Researcher: A phenylalanine sits on a strand of this target, a DUF1439 domain-containing protein from Comamonadaceae, beside a helix bearing methionines and glutamates. The binder is a nanobody.

Target: MDRRLLIAALACWPTGRLLAQDDASRPRHKISAATLHQSLAQRFPLRFGLGGLLEIEVTAPSLHMLPSRNKLGAGLQAQVSGARLQDVPPAEVDVAFALSYEAADRSVRAHQPEVLFLRGPGLPPEAVEALQAMVPVMAREALREVVLYRFTARDLAVADTMGFEPQGLTVQEDGLLVSFGPRSAR

Starting nanobody: QVQLQESGGGLVQAGGSLRLSCAASGRTFSTYTMGWYRQAPGKEREFVATIGRDGGHLYADSVKGRFTISRDNAKNTVYLQMNSLKPEDTAVYYCAASRRSYVPLQGPFDNVYDYWGQGTQVTVSS

The predicted pose of the binder on its target:
């Protein structure tokens, strides 16, 4: 493991060539925004009852990338219906979430959902307040079962042979860059 | 700390009726959102009916007009009156309780409900 770093330490009076070769030799894997969107969308539509009074149907989200925050965002529409609610426009919810890699099953997962906004025109204020309280909790529970991407053994074959594993997730405008590095000791 | 026990299941001919009961142990039952769910062999568990702490209720489309959920907070019991039963209603019926004001109407369900009953078999013969 450290033998390449020892060679790079001899180049710490650096030539950009050695540093570029080390960076260029590391495997990278890019997951497209479309692939991430498909994985998330498979869980929709979702339907919930609120207080035994309202039915809420959440349709498949739009996905947007938040590179400056290193997060993904999901734009959701939630159709709310009830006995005295007719022709109410869908509530609009935007949720951001962080990403992590789980080595045990080679999966990329989402966590720490944060509501960026919620807008429910035509809903009573009490219903809007209930949705605002409910959405972060429901998003956290829903995300526990979502796998945004799972690496196959083929995806990782070259990296595994070199003793490399996923070490970083970088959100870009067109997808998610997975960076690899040497396995650390336990 | 809360145990739920279903009763009232059994075998009934199509067009018949059954009344399921779910008795809860515990003092705070009135604050729970209660629901009935069912699972047929080889199928995923599905939503049947839910009743909120204030008596608001929702039904799955497949049972609307035939099933009625109700609750008696003094007896810590929720009921499911099932009329005009069809062979497609054959399943194990589960009672569930959540302290949350929201409940899922489609799976997965295990993350939201704090307590589940053991289930009662309902079989509707043609």
């Amino acid at each position: 493991m450290d033998r390449r770093l020892l060679i790079a330490a001899l180049a710490c009076w650096p030539t950009g060539r050695l540093l570029a070769q080390d960076d260029a030799s590391r495997p990278r894997h890019k997951i497209s925004a479309a692939t991430l969107h498909q994985s998330l969308a498979q869980r929709f539509p979702l339907r919930f009852g609120l207080g035994g009074l309202l039915e809420i149907e959440v349709t498949a989200p739009s996905l947007h990338m938040l590179p400056s925050r290193n997060k993904l965002g999901a734009g959701l529409q939630a159709q709310v219906s009830g006995a005295r609610l007719q022709d109410v426009p869908p509530a609009e919810v935007d949720v951001a979430f962080a990403l992590s890699y789980e080595a045990a099953d080679r999966s990329v997962r989402a966590h720490q959902p944060e509501v960026l906004f919620l807008r429910g025109p035509g809903l009573p204020p009490e219903a809007v307040e209930a949705l605002q309280a409910m959405v972060p909790v429901m998003a956290r529970e829903a995300l526990r079962e979502v796998v945004l991407y799972r690496f196959t053994a083929r995806d990782l074959a070259v990296a595994d042979t070199m003793g490399f594993e996923p070490q970083g997730l970088t959100v870009q405008e067109d997808g998610l860059l997975v960076s690899f590095g040497p396995r650390s000791a336990r | 700390q809360v145990q739920l026990q279903e009763s009232g299941g059994g075998l009934v001919q199509a067009g018949g009726s059954l009344r399921l009961s779910c008795a809860a142990s515990g003092r705070t039952f009135s604050t729970y959102t209660m629901g009935w769910y069912r699972q047929a062999p080889g199928k995923e568990r599905e939503f049947v009916a839910t009743i909120g702490r204030d008596g608001g209720h929702l039904y799955a489309d497949s049972v609307k007009g035939r099933f009625t959920i109700s609750r008696d907070n003094a007896k810590n019991t929720v009921y499911l009156q099932m009329n005009s039963l069809k062979p497609e209603d054959t399943a194990v019926y589960y009672c569930a309780a959540s302290r949350r004001s929201y409940v899922p109407l489609q799976g997965p369900f295990d993350n939201v409900y704090d307590y589940w009953g053991q289930g009662t078999q309902v079989t509707v013969s043609s």

How do they meet?

Modeller: The structures and outcomes here are all computed, and nothing is measured. Numbering is sequential along each chain, with no antibody scheme. That phenylalanine is target F48. Around it, CDR3 residues S101, V103 and L105 pair backbones with target G51, G49 and R47, while H57 in CDR2 pairs with target G52.

Researcher: What does Y102F/N111S do in CDR3?

Modeller: It is expected to enhance affinity and becomes the parent, the design that further changes build on. F102 keeps the tyrosine's contacts with target L50, M134, V137 and M138, a nonpolar patch that may prefer a ring without a hydroxyl. S111 gives up the asparagine's hydrogen bond to target E145, and binder L58 loses target L54. Neither change can be credited alone.

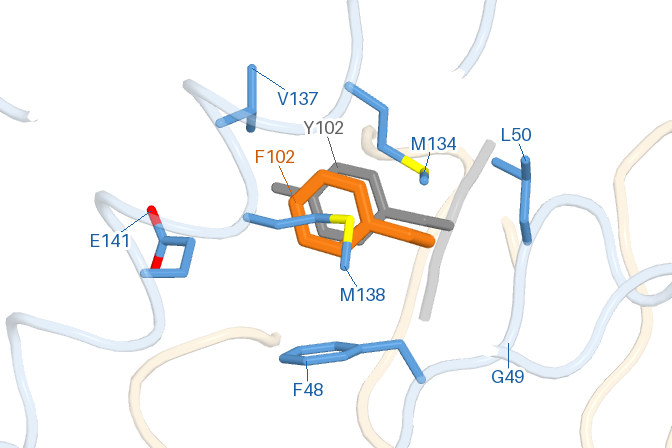
Y102F near target L50, M134, V137 and M138, with the old side chain gray, the new one orange and target residues blue. These views use one predicted model apiece and draw its polar contacts as dashes; the text counts only contacts that most of the models share.

Researcher: And F102M?

Modeller: It is predicted to be tolerated, with no clear gain, so the parent stays. The flexible methionine keeps target M134 and M138 and trades L50 and V137 for F48, I56 and L131. The patch apparently accepts more than one hydrophobic shape.

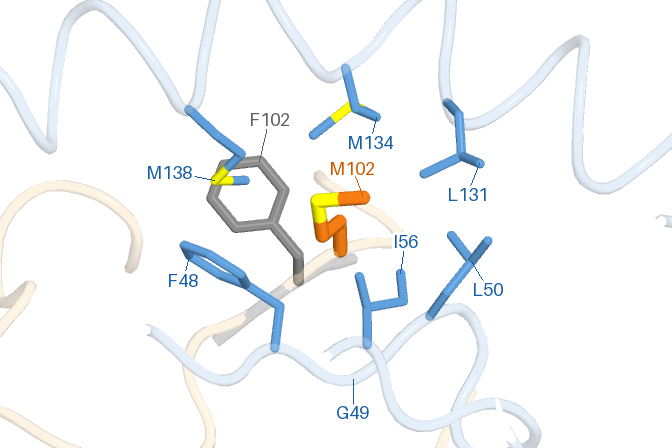
F102M among target F48, I56, L131, M134 and M138.

Researcher: What about F102R/S111Y?

Modeller: Predicted affinity is far lower, and no reliable pose emerges. Arginine brings charge to the phenylalanine's nonpolar patch, while tyrosine adds bulk where serine only grazes target E141. Either could be responsible.

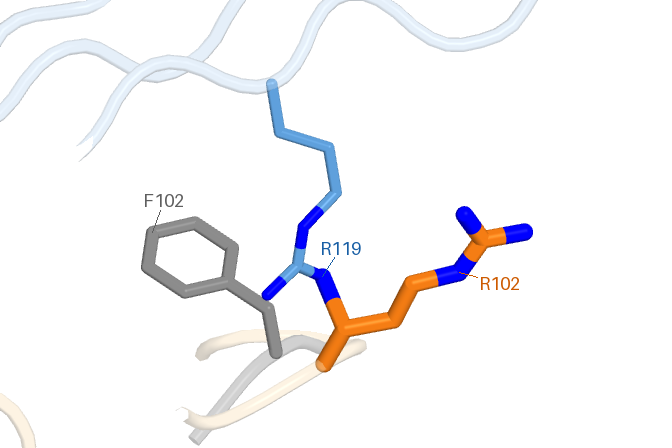
F102R near target R119, with the old binder overlaid on the new pose.

Researcher: How does L58Y/Q106N, spanning CDR2 and CDR3, fare?

Modeller: The calculation disfavors it. L58 rests only on target G52, whereas tyrosine adds packing and hydrogen bonds to the backbone around that turn. N106 retains the glutamine's contacts with target P45 and L46 and adds R47. Binder H57 loses its backbone bond to target G52, which may matter, but the contacts otherwise don't explain the decline.

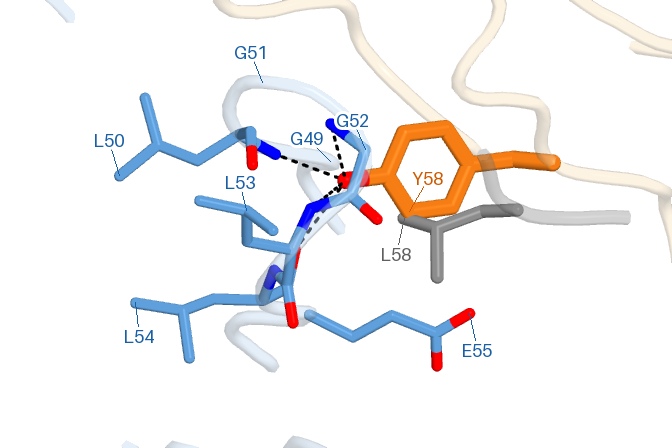
L58Y beside target G49, L50, G52, L53 and L54.

Researcher: And Q106E?

Modeller: It is expected to reduce affinity, and its placement is uncertain. Glutamine's amide can donate a hydrogen bond to the backbone of target P45. Glutamate has a similar shape but no such donor, a plausible reason for the loss.

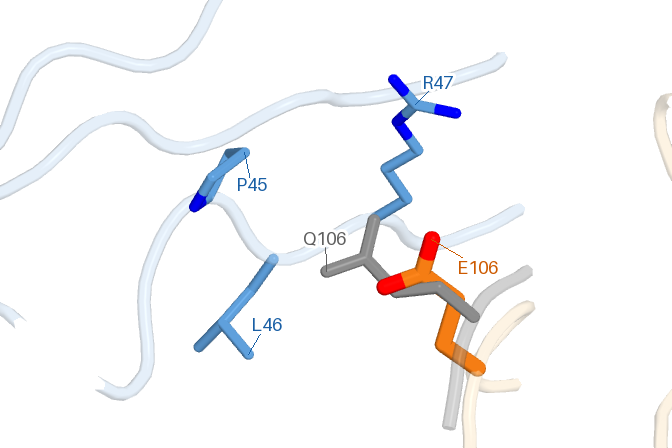
Q106E beside target P45, L46 and R47.

Researcher: What happens with L105T/S111D?

Modeller: The pair is predicted to be very damaging, leaving no dependable pose. L105 lies across target R47, F48, G49 and E55, a surface the shorter threonine may cover poorly. Aspartate also puts negative charge near target E141.

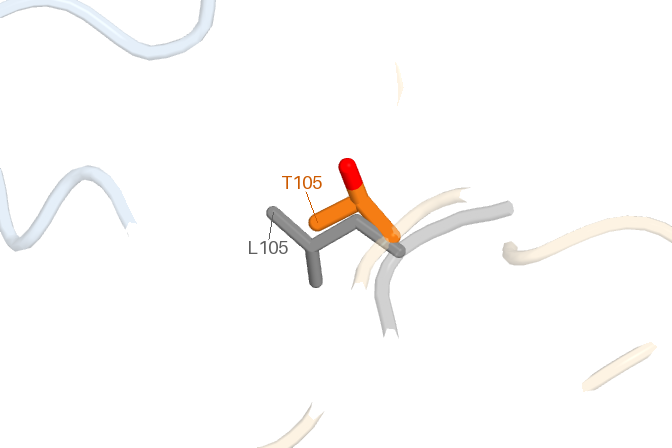
L105T with the old binder overlaid on the new pose and no target residue close enough to draw.

Researcher: What about G56S in CDR2?

Modeller: Predicted affinity is much lower, with the binding geometry unresolved. G56 only brushes target G51, G52 and L53, so lost contacts hardly explain this. Perhaps the loop needs glycine's backbone freedom, or lacks room for a side chain.

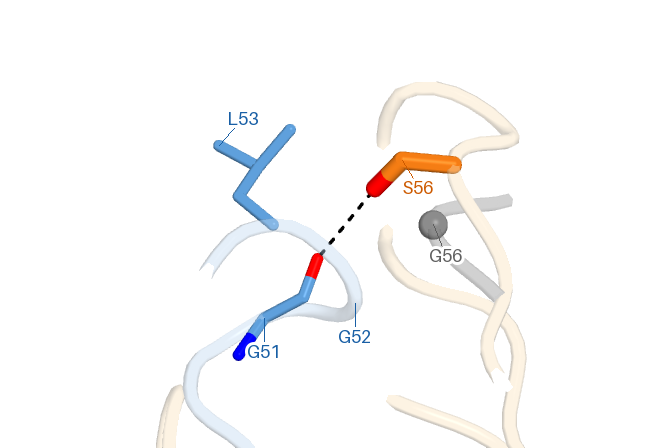
G56S next to target G51, G52 and L53.

Researcher: And L58K/R100Y?

Modeller: This variant is strongly disfavored by the calculation. In the parent, L58 rests against target G52 and R100 skims target V137. The changes add a charge to CDR2 and remove one from CDR3, but without a trustworthy pose the cause stays open.

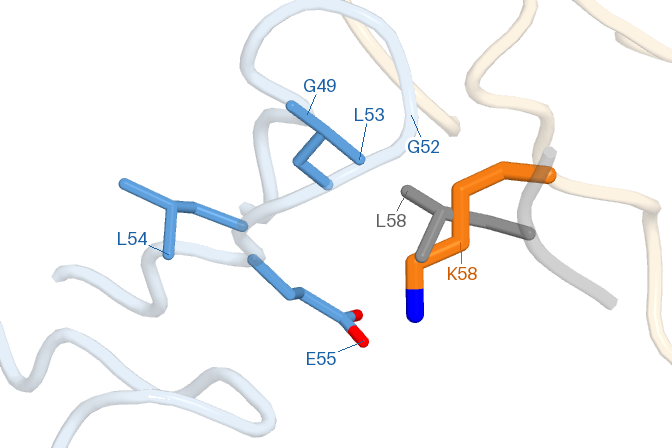
L58K near target G52, L54 and E55.

Researcher: How about F102M/P104N?

Modeller: It is expected to reduce affinity sharply, and no convincing complex forms. Since F102M alone is tolerated, suspicion falls on P104N. Proline touches target R47 and F48 only lightly, but its ring may hold the neighboring backbone in shape for pairing.

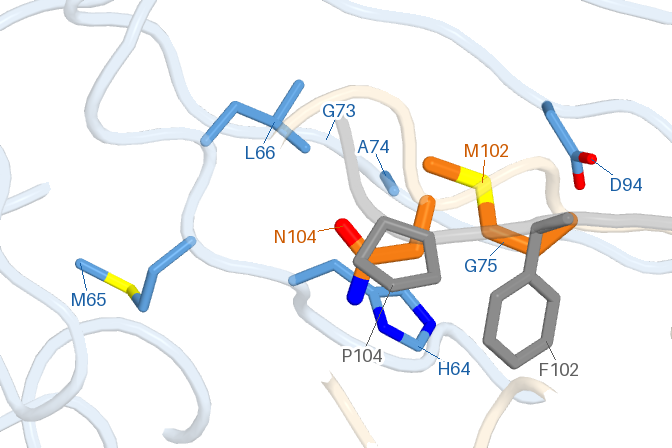
F102M/P104N near target H64, M65 and L66, with the old binder overlaid on the new pose.

Researcher: What does S101G/F102R give?

Modeller: Far lower predicted affinity, with no settled pose. Glycine may loosen the backbone that bonds to target G51, and arginine again replaces a ring suited to the nonpolar patch. Neither change appears alone, so their shares are unknown.

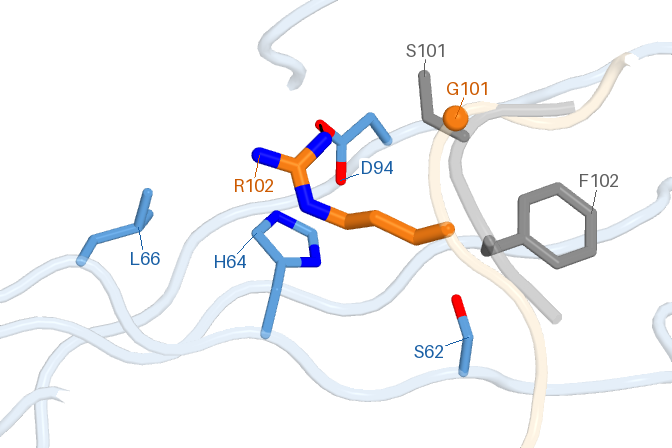
S101G/F102R near target S62, H64, L66 and D94, with the old binder overlaid on the new pose.

Researcher: And S111D by itself?

Modeller: It is predicted to be damaging. The pose is uncertain, but serine sits beside target E141, which could repel aspartate. The loss is smaller than with L105T/S111D, suggesting that L105T carries its own cost.

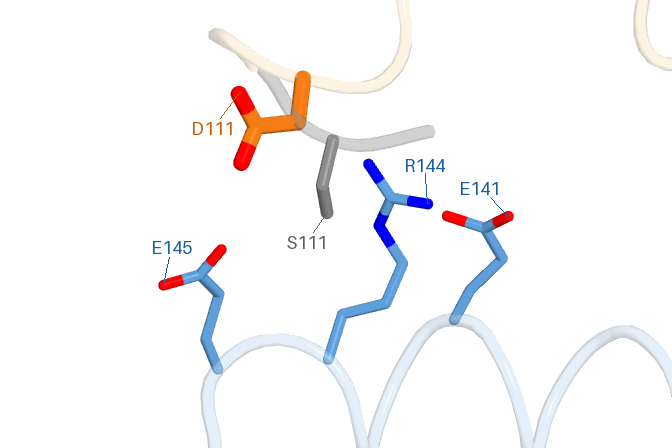
S111D beside target E141, R144 and E145.

Researcher: What about F102M/G107W?

Modeller: The calculation favors it, and it becomes the parent. G107 has no steady contact, whereas tryptophan just reaches target R43 and L46. M102 nestles against target F48, L50, M134 and M138, and binder F109 gains contact with target F48. As F102M alone is neutral, tryptophan probably supplies the gain, possibly in concert with methionine.

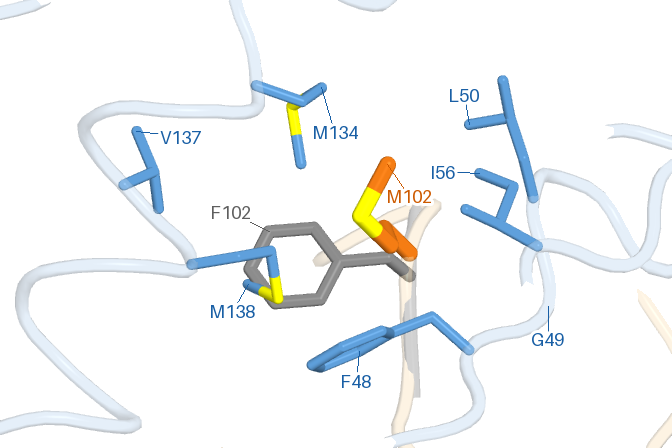
F102M among target F48, L50, M134 and M138.

Researcher: How does L105F/F109Y compare?

Modeller: Predicted affinity is far lower, and the nanobody cannot be placed reliably. Phenylalanine may be too bulky for leucine's seat on the target strand. Tyrosine adds a hydroxyl to a ring lying against nonpolar target F48 and A142. Either might disrupt the fit.

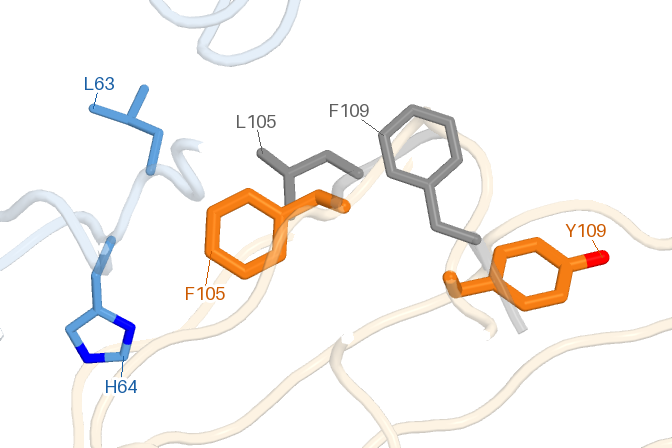
L105F/F109Y near target L63 and H64, with the old binder overlaid on the new pose.

Researcher: And P104I/L105N?

Modeller: That is predicted to be severely damaging, with no credible pose. Both parent residues lean on target F48. Losing proline's rigidity, making leucine's position polar, or both could undo this stretch.

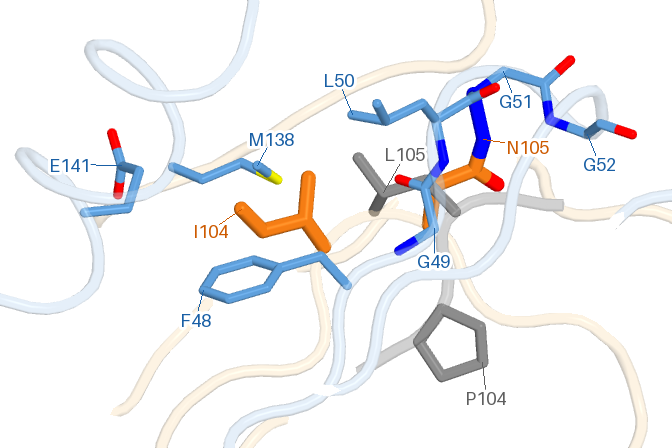
P104I/L105N near target F48, G49 and L50, with the old binder overlaid on the new pose.

Researcher: What does R100L do?

Modeller: It is expected to enhance affinity greatly and is carried forward. Arginine forms a salt bridge with target E141 in the starting design, but in the parent it simply rests on target V137. Leucine covers both target V137 and M134, probably a better match for that nonpolar helix face. Binder W107 and the backbone of D110 also gain hydrogen bonds to target E145, while S111 loses one to target E141.

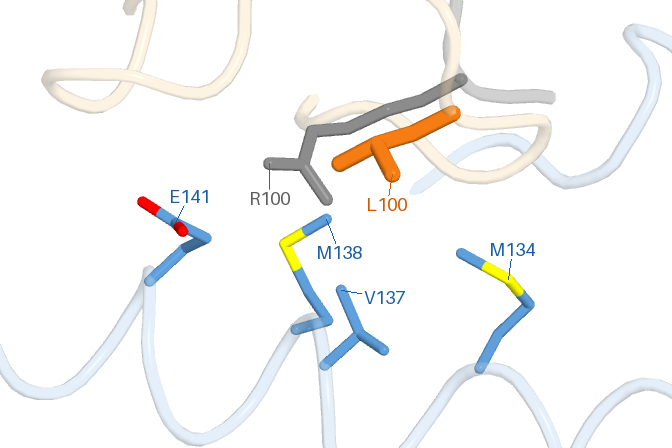
R100L beside target M134, V137, M138 and E141.

Researcher: And S101P/S111D?

Modeller: It is heavily disfavored by the calculation. Proline, which lacks a backbone amide hydrogen, loses serine's bond to target G51. D111 forms salt bridges with target R140 and R144 but sits near the like charge of E141. Binder M102, W107 and F109 each lose a helix contact, suggesting that the new bridges cannot offset a disturbed interface.

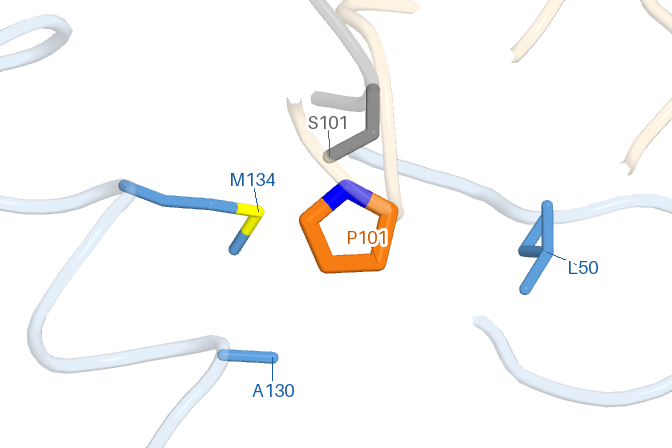
S101P near target L50, A130 and M134.

Researcher: Which design is best overall?

Modeller: The one carrying R100L/Y102M/G107W/N111S relative to the start. Its predicted affinity is far higher, and its interface is modelled with confidence.

Final nanobody: QVQLQESGGGLVQAGGSLRLSCAASGRTFSTYTMGWYRQAPGKEREFVATIGRDGGHLYADSVKGRFTISRDNAKNTVYLQMNSLKPEDTAVYYCAASRLSMVPLQWPFDSVYDYWGQGTQVTVSS

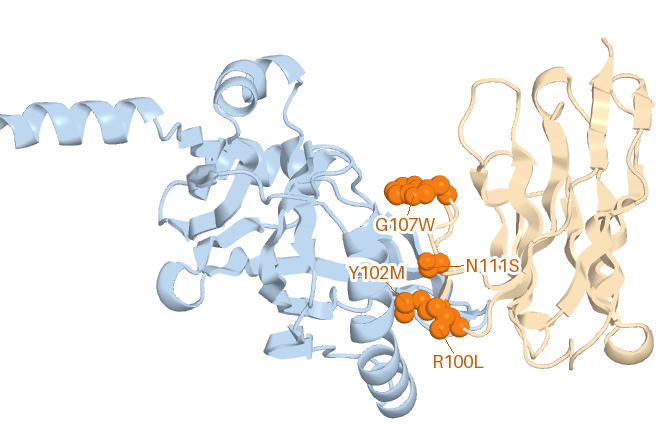
The final complex, with the target pale blue, the binder pale orange and side chains that differ from the start as orange spheres.

Researcher: What does this target want from a binder?

Modeller: The predictions favor backbone pairing from binder positions 57, 101, 103 and 105 to the target strand and turn around F48, with hydrophobic side chains facing the adjacent helix. On the binder, that means leucine at 100, methionine or phenylalanine at 102, and phenylalanine at 109. P104 and L105 cover the strand, Q106 offers an amide to its backbone, and W107 reaches target R43, L46 and E145.

They disfavor serine in place of binder G56 and acidic residues at 106 or 111. On the less direct evidence of paired changes, they also argue against arginine at 102 and against replacing L58, S101, P104, L105 or F109.